The target was a type II toxin-antitoxin system toxin of the RelE/ParE family, from bacteria.

Target sequence: MTGKKKAGRSLDILWSDRAKDDLAAIGDYIAADNPRAAMQWVDKLISDIERAAAMPLAGRIVPEYADRRDIREVFRRTYRIVYRVRDEAIEVLTIFEGHRVFPEEAIDREK

Starting nanobody binder, numbered sequentially like the target: QVQLQESGGGLVQAGGSLRLSCAAAGRTSSIVSMGWFRQAPGKEREFVGTMYLATDIIYYADSVKGRFIISRDNAKNTVYLQMNSLKPEDTAVYYCAALVWIKSAGEREEYWGQGTQVTVSS

Predicted structure:
Amino acid sequence: MTGKKKAGRSLDILWSDRAKDDLAAIGDYIAADNPRAAMQWVDKLISDIERAAAMPLAGRIVPEYADRRDIREVFRRTYRIVYRVRDEAIEVLTIFEGHRVFPEEAIDREK
Amino acid sequence: QVQLQESGGGLVQAGGSLRLSCAAAGRTSSIVSMGWFRQAPGKEREFVGTMYLATDIIYYADSVKGRFIISRDNAKNTVYLQMNSLKPEDTAVYYCAALVWIKSAGEREEYWGQGTQVTVSS
């Protein structure tokens, strides 16, 4: 018998075109060497996003945009998964390795 | 609740082609991936390929890569397996499987179809 169910309902998940391309590129890079490992990695990243939708404010405020409390991130090893919290959804903005420069074009400042 | 219905199986000669379909019904907006597994007589069920629906990313088992093609029809919540250059070794019951994110529970659940027989004769 498990304990109490998780609090509240999860938010919907929206994917920006950039985030879709980022995930595909990560998968393609790994698959060149090991397709099964690529699938497992892609699945784990999607699972992390699902958990973020369940607890949107548990993600860290992105240090590059500290004044934007709606821009959050979660991590898997060296990957940063950046999302925006909206009323009924999280919007996945980008997924990238954390040693790289933050892809500022992924953030909806200009729009 | 998601229900999966496979179709398209049958008997085909080696070198031939078949297209399997898997129609999903029910609460289909929460499907994370849809894919295919197969089980030959006396063998364990093995992975064939899967598609992640939010991103259209597809992965295949090595044994079928280049011969099998997964695609989908978003309007009908249907995933296809186009099987080309079929070999007797491809003879199996083919199962559709879906991985569903259950928002209210914060967990994934697996759903399986009943399977469809594919027989490849020499």
């Amino acid at each position: 018998m498990t304990g109490k169910k998780k609090a509240g309902r999860s938010l919907d998940i929206l994917w920006s075109d950039r985030a879709k391309d980022d995930l595909a590129a990560i998968g393609d890079y790994i698959a060149a060497d090991n397709p099964r490992a690529a699938m497992q990695w892609v699945d784990k990243l999607i699972s992390d996003i699902e958990r973020a939708a369940a607890m949107p404010l548990a993600g860290r405020i992105v240090p590059e945009y500290a004044d934007r409390r709606d821009i959050r991130e979660v991590f898997r090893r060296t990957y940063r998964i950046v999302y925006r919290v909206r009323d009924e959804a999280i919007e996945v903005l980008t997924i990238f390795e954390g040693h790289r420069v933050f892809p500022e074009e992924a953030i909806d400042r200009e729009k | 609740q998601v229900q999966l219905q496979e179709s398209g199986g049958g008997l085909v000669q080696a070198g031939g082609s078949l297209r399997l379909s898997c129609a999903a019904a029910g609460r289909t907006s929460s499907i994370v991936s849809m894919g295919w597994f197969r089980q030959a007589p006396g063998k364990e069920r093995e992975f064939v390929g899967t598609m992640y629906l939010a991103t259209d990313i597809i992965y295949y088992a090595d044994s079928v890569k280049g011969r099998f093609i997964i695609s989908r029809d978003n309007a009908k919540n249907t995933v296809y397996l186009q099987m080309n250059s079929l070999k007797p070794e491809d003879t199996a019951v083919y199962y559709c499987a879906a991985l569903v994110w259950i928002k209210s529970a914060g967990e994934r659940e697996e759903y399986w179809g009943q399977g469809t027989q594919v027989t490849v004769s020499s």

The structures here were computed, not measured, so read every effect on binding as a prediction.

## Variant 1: positions 59 and 101

Swapping in glutamine in place of Tyr59 and tyrosine in place of Trp101 left the nanobody a much weaker predicted binder. In the starting design, Tyr59 in CDR2 lay against the target's Ala38, Met39 and Val42, while Trp101 in CDR3 rested on its Glu50. The variant had no reliable modelled placement, and neither change could be blamed individually. The starting sequence remained the working design.

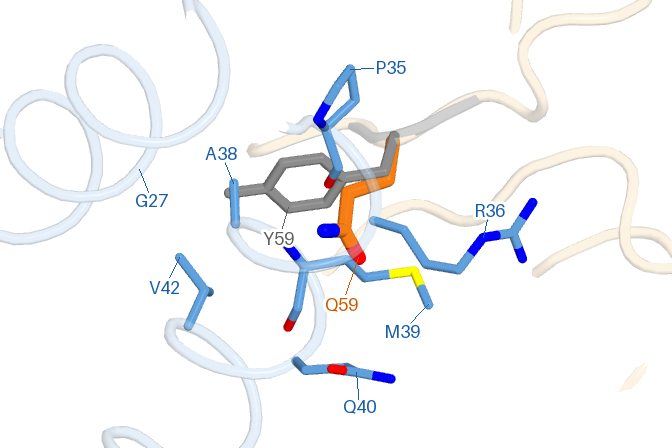
Glutamine in place of Tyr59, laid onto the earlier design's pose near target Ala38, Met39 and Val42, with the old side chain gray, the new one orange and target residues blue. These views use one predicted model apiece and draw its polar contacts as dashes; only those that persist from model to model count as bonds in the text.

## Variant 2: positions 99 and 107

For this binder, lysine in place of Leu99 together with arginine in place of Glu107 helped predicted binding. Both sit in CDR3. Leu99 had only grazed the target's Asp43, whereas lysine formed a salt bridge with it. Position 107 had no lasting target contact before or after. The new charge pair was the likelier explanation, though the changes were not separated. Both entered the working design.

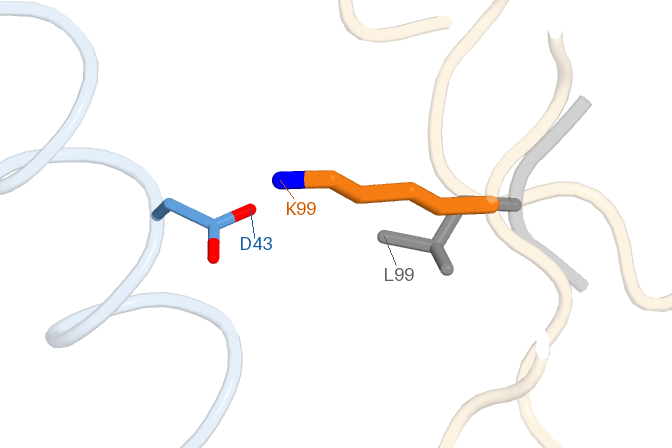
Lysine in place of Leu99, with target Asp43.

## Variant 3: position 101

Tyrosine in place of Trp101, tried alone in the working design, left predicted binding about where it was. Tyrosine kept the contact with target Glu50 and added hydrogen bonds to that residue's backbone and to target Ser10. Extra hydrogen bonds often gain little, because they replace bonds to water. The change was not kept, but its neutrality pointed to Gln59 as the likely trouble in the first variant.

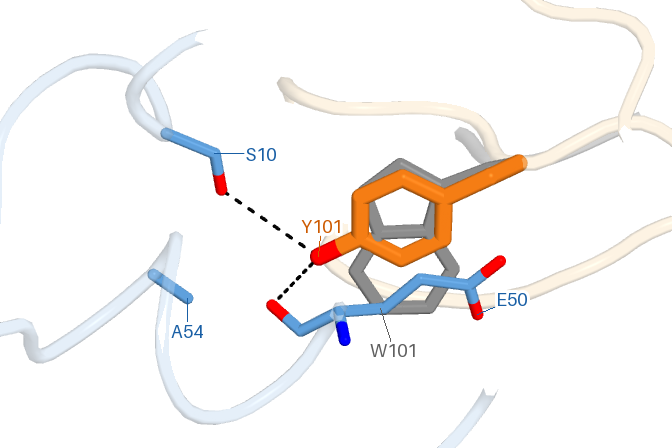
Tyrosine in place of Trp101, with target Ser10 and Glu50.

## Variant 4: position 55

With valine in place of Thr55, computed affinity improved over the working design. This CDR2 threonine had touched the target's Trp15 and Lys20; valine kept both and reached Leu23. Nearby, binder Tyr59 gained contact with target Ala31, and binder Ala54 eased off Trp15. Valine resembles threonine in shape but has a methyl instead of a hydroxyl, which probably suited this largely nonpolar patch. It was carried forward.

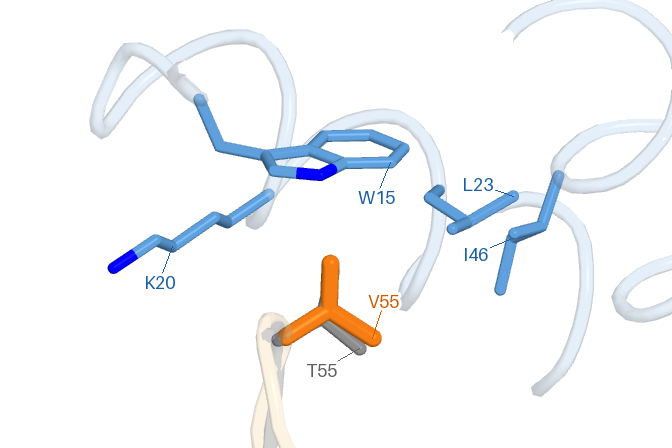
Valine in place of Thr55, with target Trp15, Lys20 and Leu23.

## Variant 5: position 59

The predicted affinity conferred by valine in place of Tyr59 trailed far behind that of the working design. The tyrosine had spanned the target's Gly27, Ala31, Ala38, Met39 and Val42, but valine reached only Pro35 and Met39. Binder Tyr52 also lost its contact with Met39 and its hydrogen bond to target Asp43. The broad ring apparently both covered this surface and steadied its neighbour, so Tyr59 stayed.

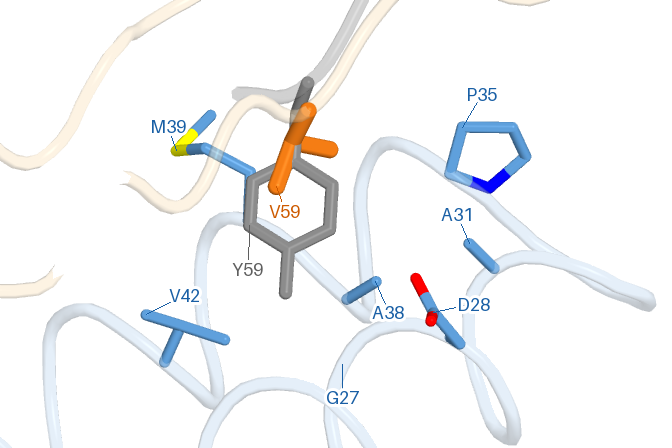
Valine in place of Tyr59, with target Gly27, Ala31, Pro35, Ala38, Met39 and Val42.

## Variant 6: position 99

Swapping in arginine in place of Lys99 made the nanobody a weaker predicted binder. Both residues formed a salt bridge with target Asp43, so the contacts did not explain the decline. Perhaps the wider guanidinium group fitted less comfortably than lysine's compact amino group. Lysine was retained.

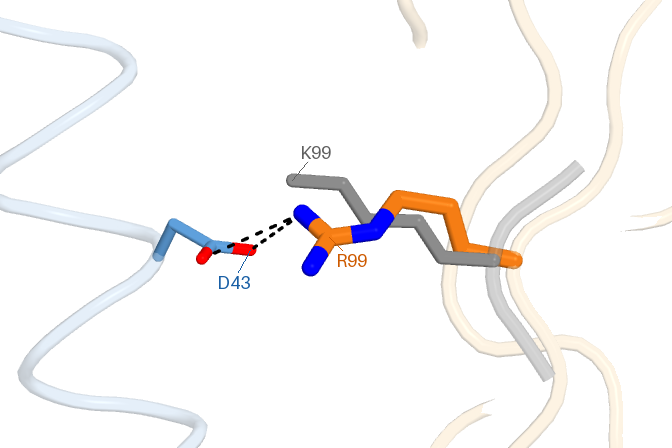
Arginine in place of Lys99, with target Asp43.

## Variant 7: position 99

For this binder, phenylalanine in place of Lys99 severely hindered predicted binding. The salt bridge to target Asp43 vanished, and the ring found no stable contact of its own. A bulky, uncharged side chain was probably a poor neighbour for a carboxylate, and the change was dropped.

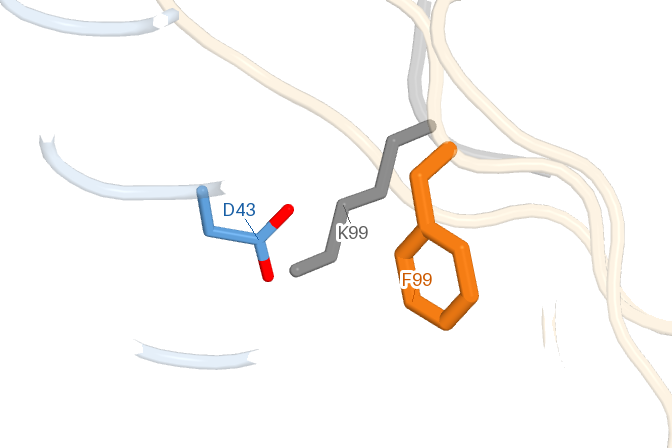
Phenylalanine in place of Lys99, with target Asp43.

## Variant 8: positions 32 and 59

Lysine in place of Val32 and alanine in place of Tyr59, introduced together, shifted predicted binding very unfavorably. Val32 in CDR1 had brushed the target's Ile46 and Glu50, and Tyr59 had covered the patch around target Met39. The variant could not be positioned on the target with confidence. Losing the ring was a plausible cause, but the lysine may also have contributed. Neither change was kept.

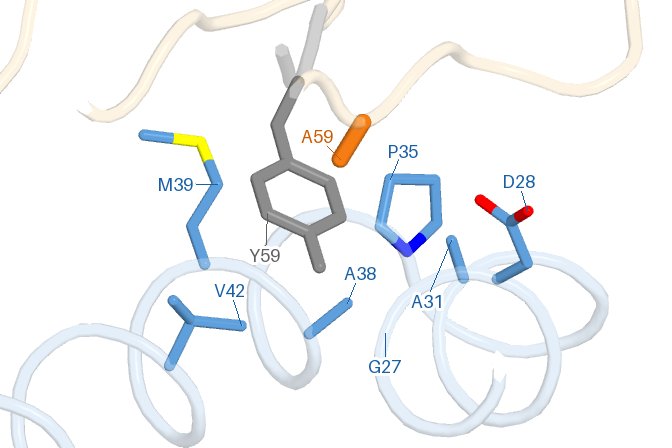
Alanine in place of Tyr59, with target Gly27, Ala31, Ala38, Met39 and Val42.

## Variant 9: positions 54 and 103

With tyrosine in place of Ala54 and serine in place of Lys103, affinity declined in silico relative to the working design. In CDR2, alanine had only skimmed target Trp15 and Lys20, whereas tyrosine pressed against Ile13, Trp15, Ile46 and Glu50. In CDR3, Lys103 had touched target Ser10 and Leu11, with a backbone hydrogen bond to Ser10 and a salt bridge to Asp12; serine kept just a faint touch on Ser10. Either crowding by the ring or loss of the lysine could have been responsible, and both changes were discarded.

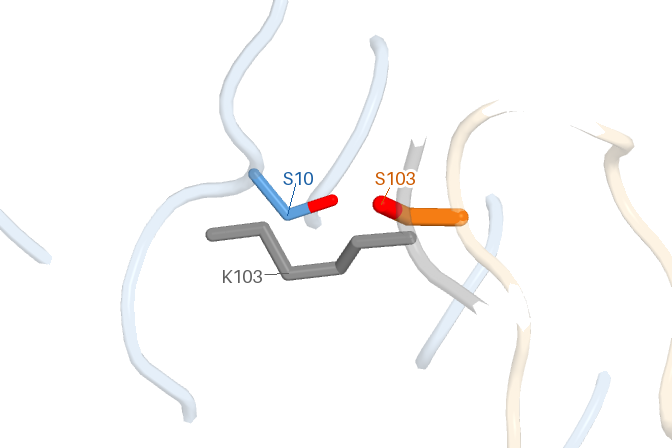
Serine in place of Lys103, with target Ser10 and the old binder laid onto the new pose.

## Variant 10: position 104

The computed affinity conferred by aspartate in place of Ser104 roughly equalled that of the working design. This CDR3 serine had hardly met the target's Gly8, and aspartate made no persistent contact. The position seemed too peripheral for the added charge to matter, and serine stayed.

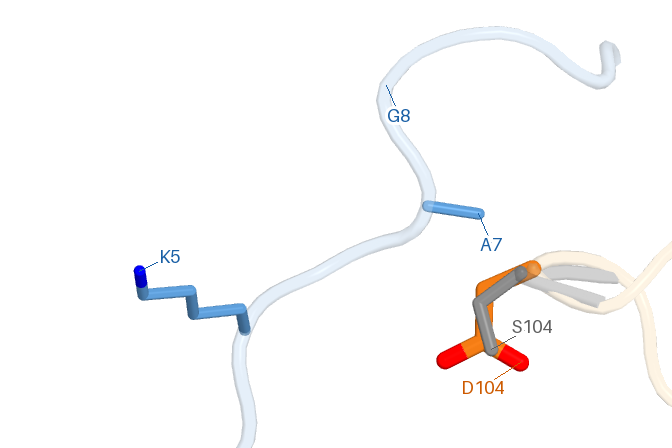
Aspartate in place of Ser104, with target Lys5, Ala7 and Gly8.

## Variant 11: positions 103 and 108

Swapping in proline in place of Lys103 and glutamine in place of Arg108 left the nanobody about as good a predicted binder. Proline gave up the lysine's bonds to target Ser10 and Asp12, only brushing Gly8 and Ser10. Arg108, also in CDR3, had formed salt bridges with target Asp43 and Glu50; glutamine instead hydrogen-bonded to Ser47 and Glu50. Either the lost charge pairs were worth little or the changes offset each other. Neither was adopted.

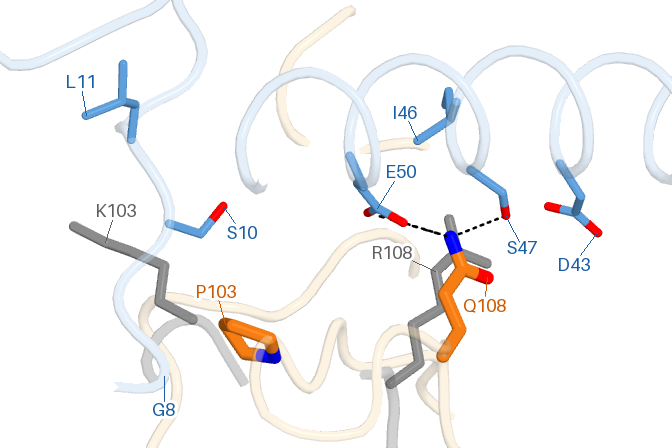
Proline in place of Lys103 and glutamine in place of Arg108, with target Gly8, Ser10, Asp43, Ser47 and Glu50.

## Variant 12: position 99

For this binder, alanine in place of Lys99 hindered predicted binding. Alanine, short and uncharged, lost the salt bridge to target Asp43 and made no regular contact. This supported a real contribution from the lysine, which stayed. The penalty was milder than with phenylalanine, suggesting that bulk here carried a cost of its own.

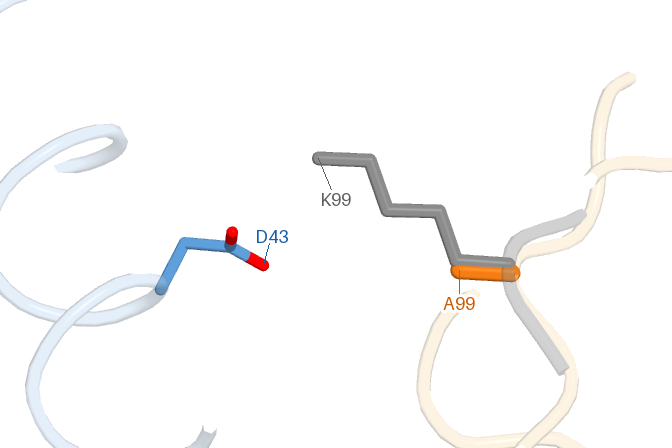
Alanine in place of Lys99, with target Asp43.

## Variant 13: position 52

Valine in place of Tyr52, when put into the working design, shifted predicted binding sharply for the worse. This CDR2 tyrosine had lain along the target's Met39, Val42, Asp43 and Ile46 and hydrogen-bonded to Asp43. Valine scarcely reached Val42 and Ile46. The helix face seemed to need tyrosine's reach, although the contributions of ring and hydroxyl could not be separated. Tyrosine was retained.

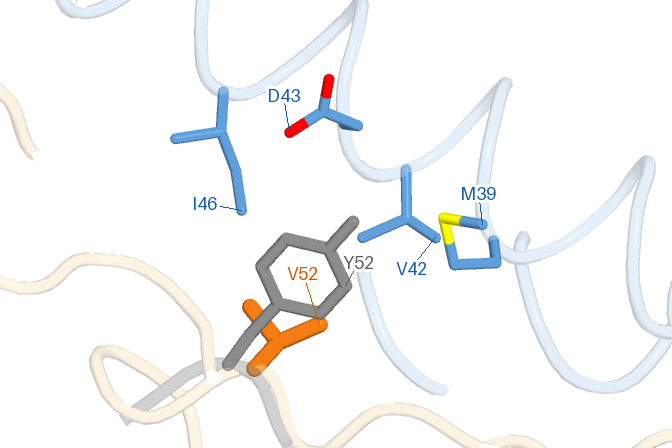
Valine in place of Tyr52, with target Met39, Val42, Asp43 and Ile46.

## Variant 14: position 32

With histidine in place of Val32, modelled affinity fell far below that of the working design. Histidine lightly touched target Ile46 and Glu50, as valine had, and also Asp43, so the contacts offered little explanation. The site may have lacked room for a larger, polar residue, which would also fit the earlier variant containing Lys32. Valine stayed.

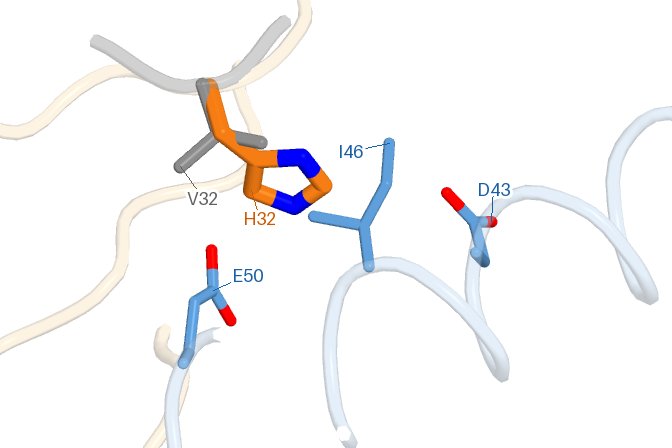
Histidine in place of Val32, with target Asp43, Ile46 and Glu50.

## Variant 15: position 59

The predicted affinity conferred by arginine in place of Tyr59 fell well short of the working design's. Arginine touched target Gly27 and gained a salt bridge with Asp28, but abandoned Ala31, Ala38, Met39 and Val42. Binder Tyr52 again lost contact with Met39. A charge pair at the edge apparently could not replace the ring's nonpolar coverage, and the change was dropped.

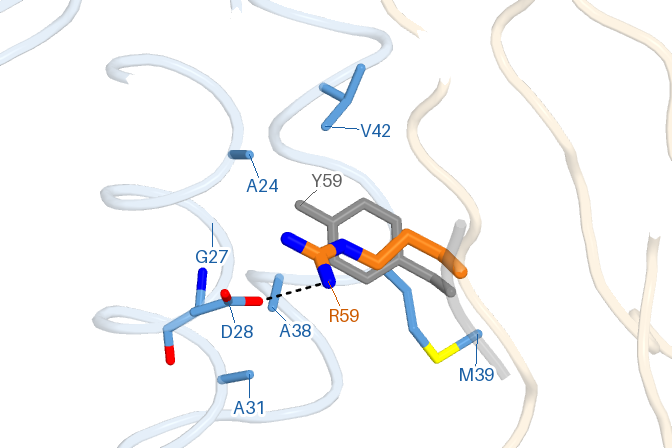
Arginine in place of Tyr59, with target Gly27, Asp28, Ala38, Met39 and Val42.

## Variant 16: position 108

Swapping in leucine in place of Arg108 made the nanobody a stronger predicted binder. Arginine's salt bridges to target Asp43 and Glu50 and its contact with Ser47 gave way to leucine simply resting against Asp43. Elsewhere, binder Val32 settled onto target Ile46, framework Phe47 met target Arg36, and binder Lys99 nestled against Asp43. Binder Asp62 left target Pro35, and binder Lys103 lost its bridge to Asp12.

Closer packing around Asp43 may have outweighed the lost salt bridges. The shifts at Val32 and Phe47 were not a sufficient explanation, since they also appeared in the neutral variant containing Gln108. Leucine joined the working design.

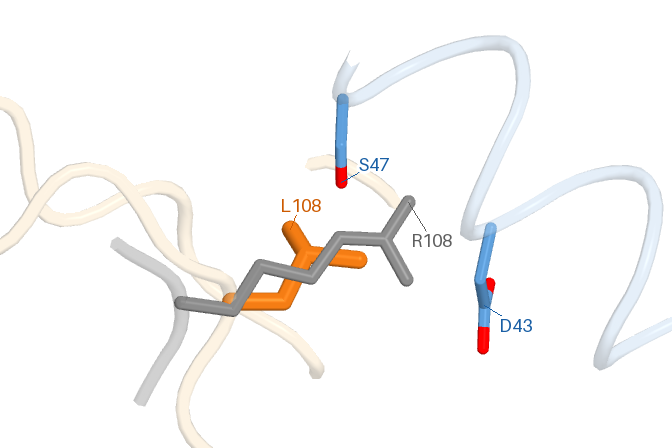
Leucine in place of Arg108, with target Asp43 and Ser47 and the old binder laid onto the new pose.

## Variant 17: position 101

For this binder, phenylalanine in place of Trp101 was essentially neutral for predicted binding. Tryptophan by now lay against the target's Ser47, Glu50 and Arg51, and phenylalanine covered the same residues. As with tyrosine earlier, a smaller aromatic ring seemed sufficient but offered no advantage, so tryptophan stayed.

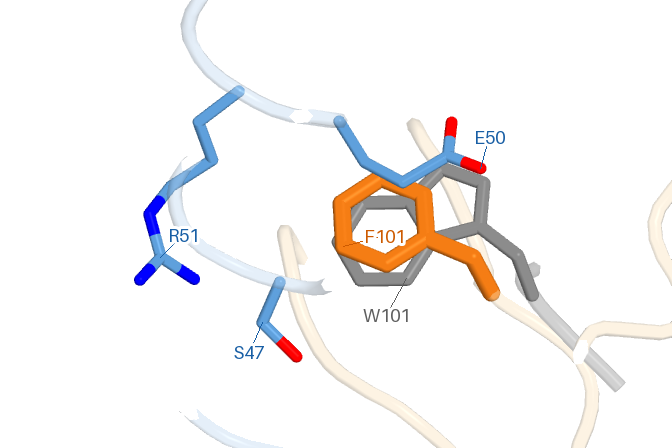
Phenylalanine in place of Trp101, with target Ser47, Glu50 and Arg51.

## Variant 18: position 55

Phenylalanine in place of Val55, set into the working design, shifted predicted binding unfavorably. It kept valine's contacts with target Trp15, Lys20 and Leu23 and added Ile46. Touching more of the target did not mean fitting better: this patch probably preferred a compact nonpolar group to a large ring. Valine was retained.

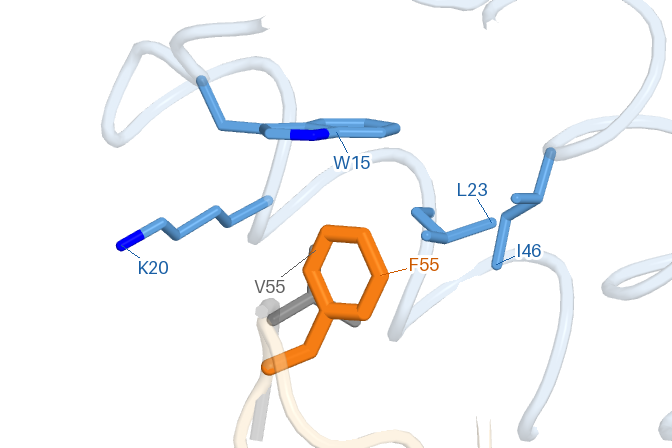
Phenylalanine in place of Val55, with target Trp15, Lys20, Leu23 and Ile46.

## The resulting design

The best design was variant 16, carrying Val55, Lys99, Arg107 and Leu108. It was predicted to bind far better than the starting nanobody, with a confidently modelled interface.

Final sequence: QVQLQESGGGLVQAGGSLRLSCAAAGRTSSIVSMGWFRQAPGKEREFVGTMYLAVDIIYYADSVKGRFIISRDNAKNTVYLQMNSLKPEDTAVYYCAAKVWIKSAGRLEEYWGQGTQVTVSS

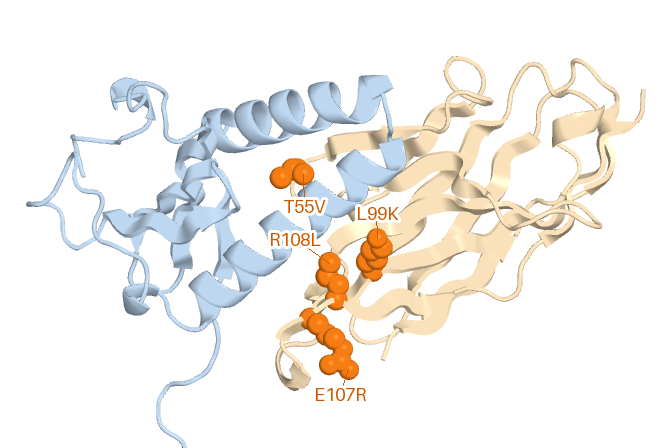
The whole final complex, with the target pale blue, the binder pale orange and the side chains that differ from the start as orange spheres.

## What this target wants

The predictions favored a binder that covered the target's helical surface around Met39, Val42 and Ile46 with the CDR2 residues Tyr52 and Tyr59. Every variant lacking either tyrosine fared far worse. Binder Phe47 and Thr50 also bordered Met39, and binder Ile57 met target Leu23 and Ala24, but these positions were never varied.

Around that core, the models preferred small nonpolar side chains: valine at binder position 55, against target Trp15, Lys20 and Leu23, and valine at 32, beside target Ile46. Target Asp43 was best served by lysine at binder position 99, with leucine at 108 alongside. Position 101 accepted each aromatic residue tried alone, position 104 tolerated a negative charge, and Arg107 had no demonstrated role of its own.

The predictions argued against replacing either CDR2 tyrosine, putting large rings at 55 or 99, exchanging Lys99 for arginine or alanine, and introducing a larger polar residue at 32. They also cautioned against valuing salt bridges for their own sake, since a charge pair appeared to help only where the side chain also fitted its surroundings.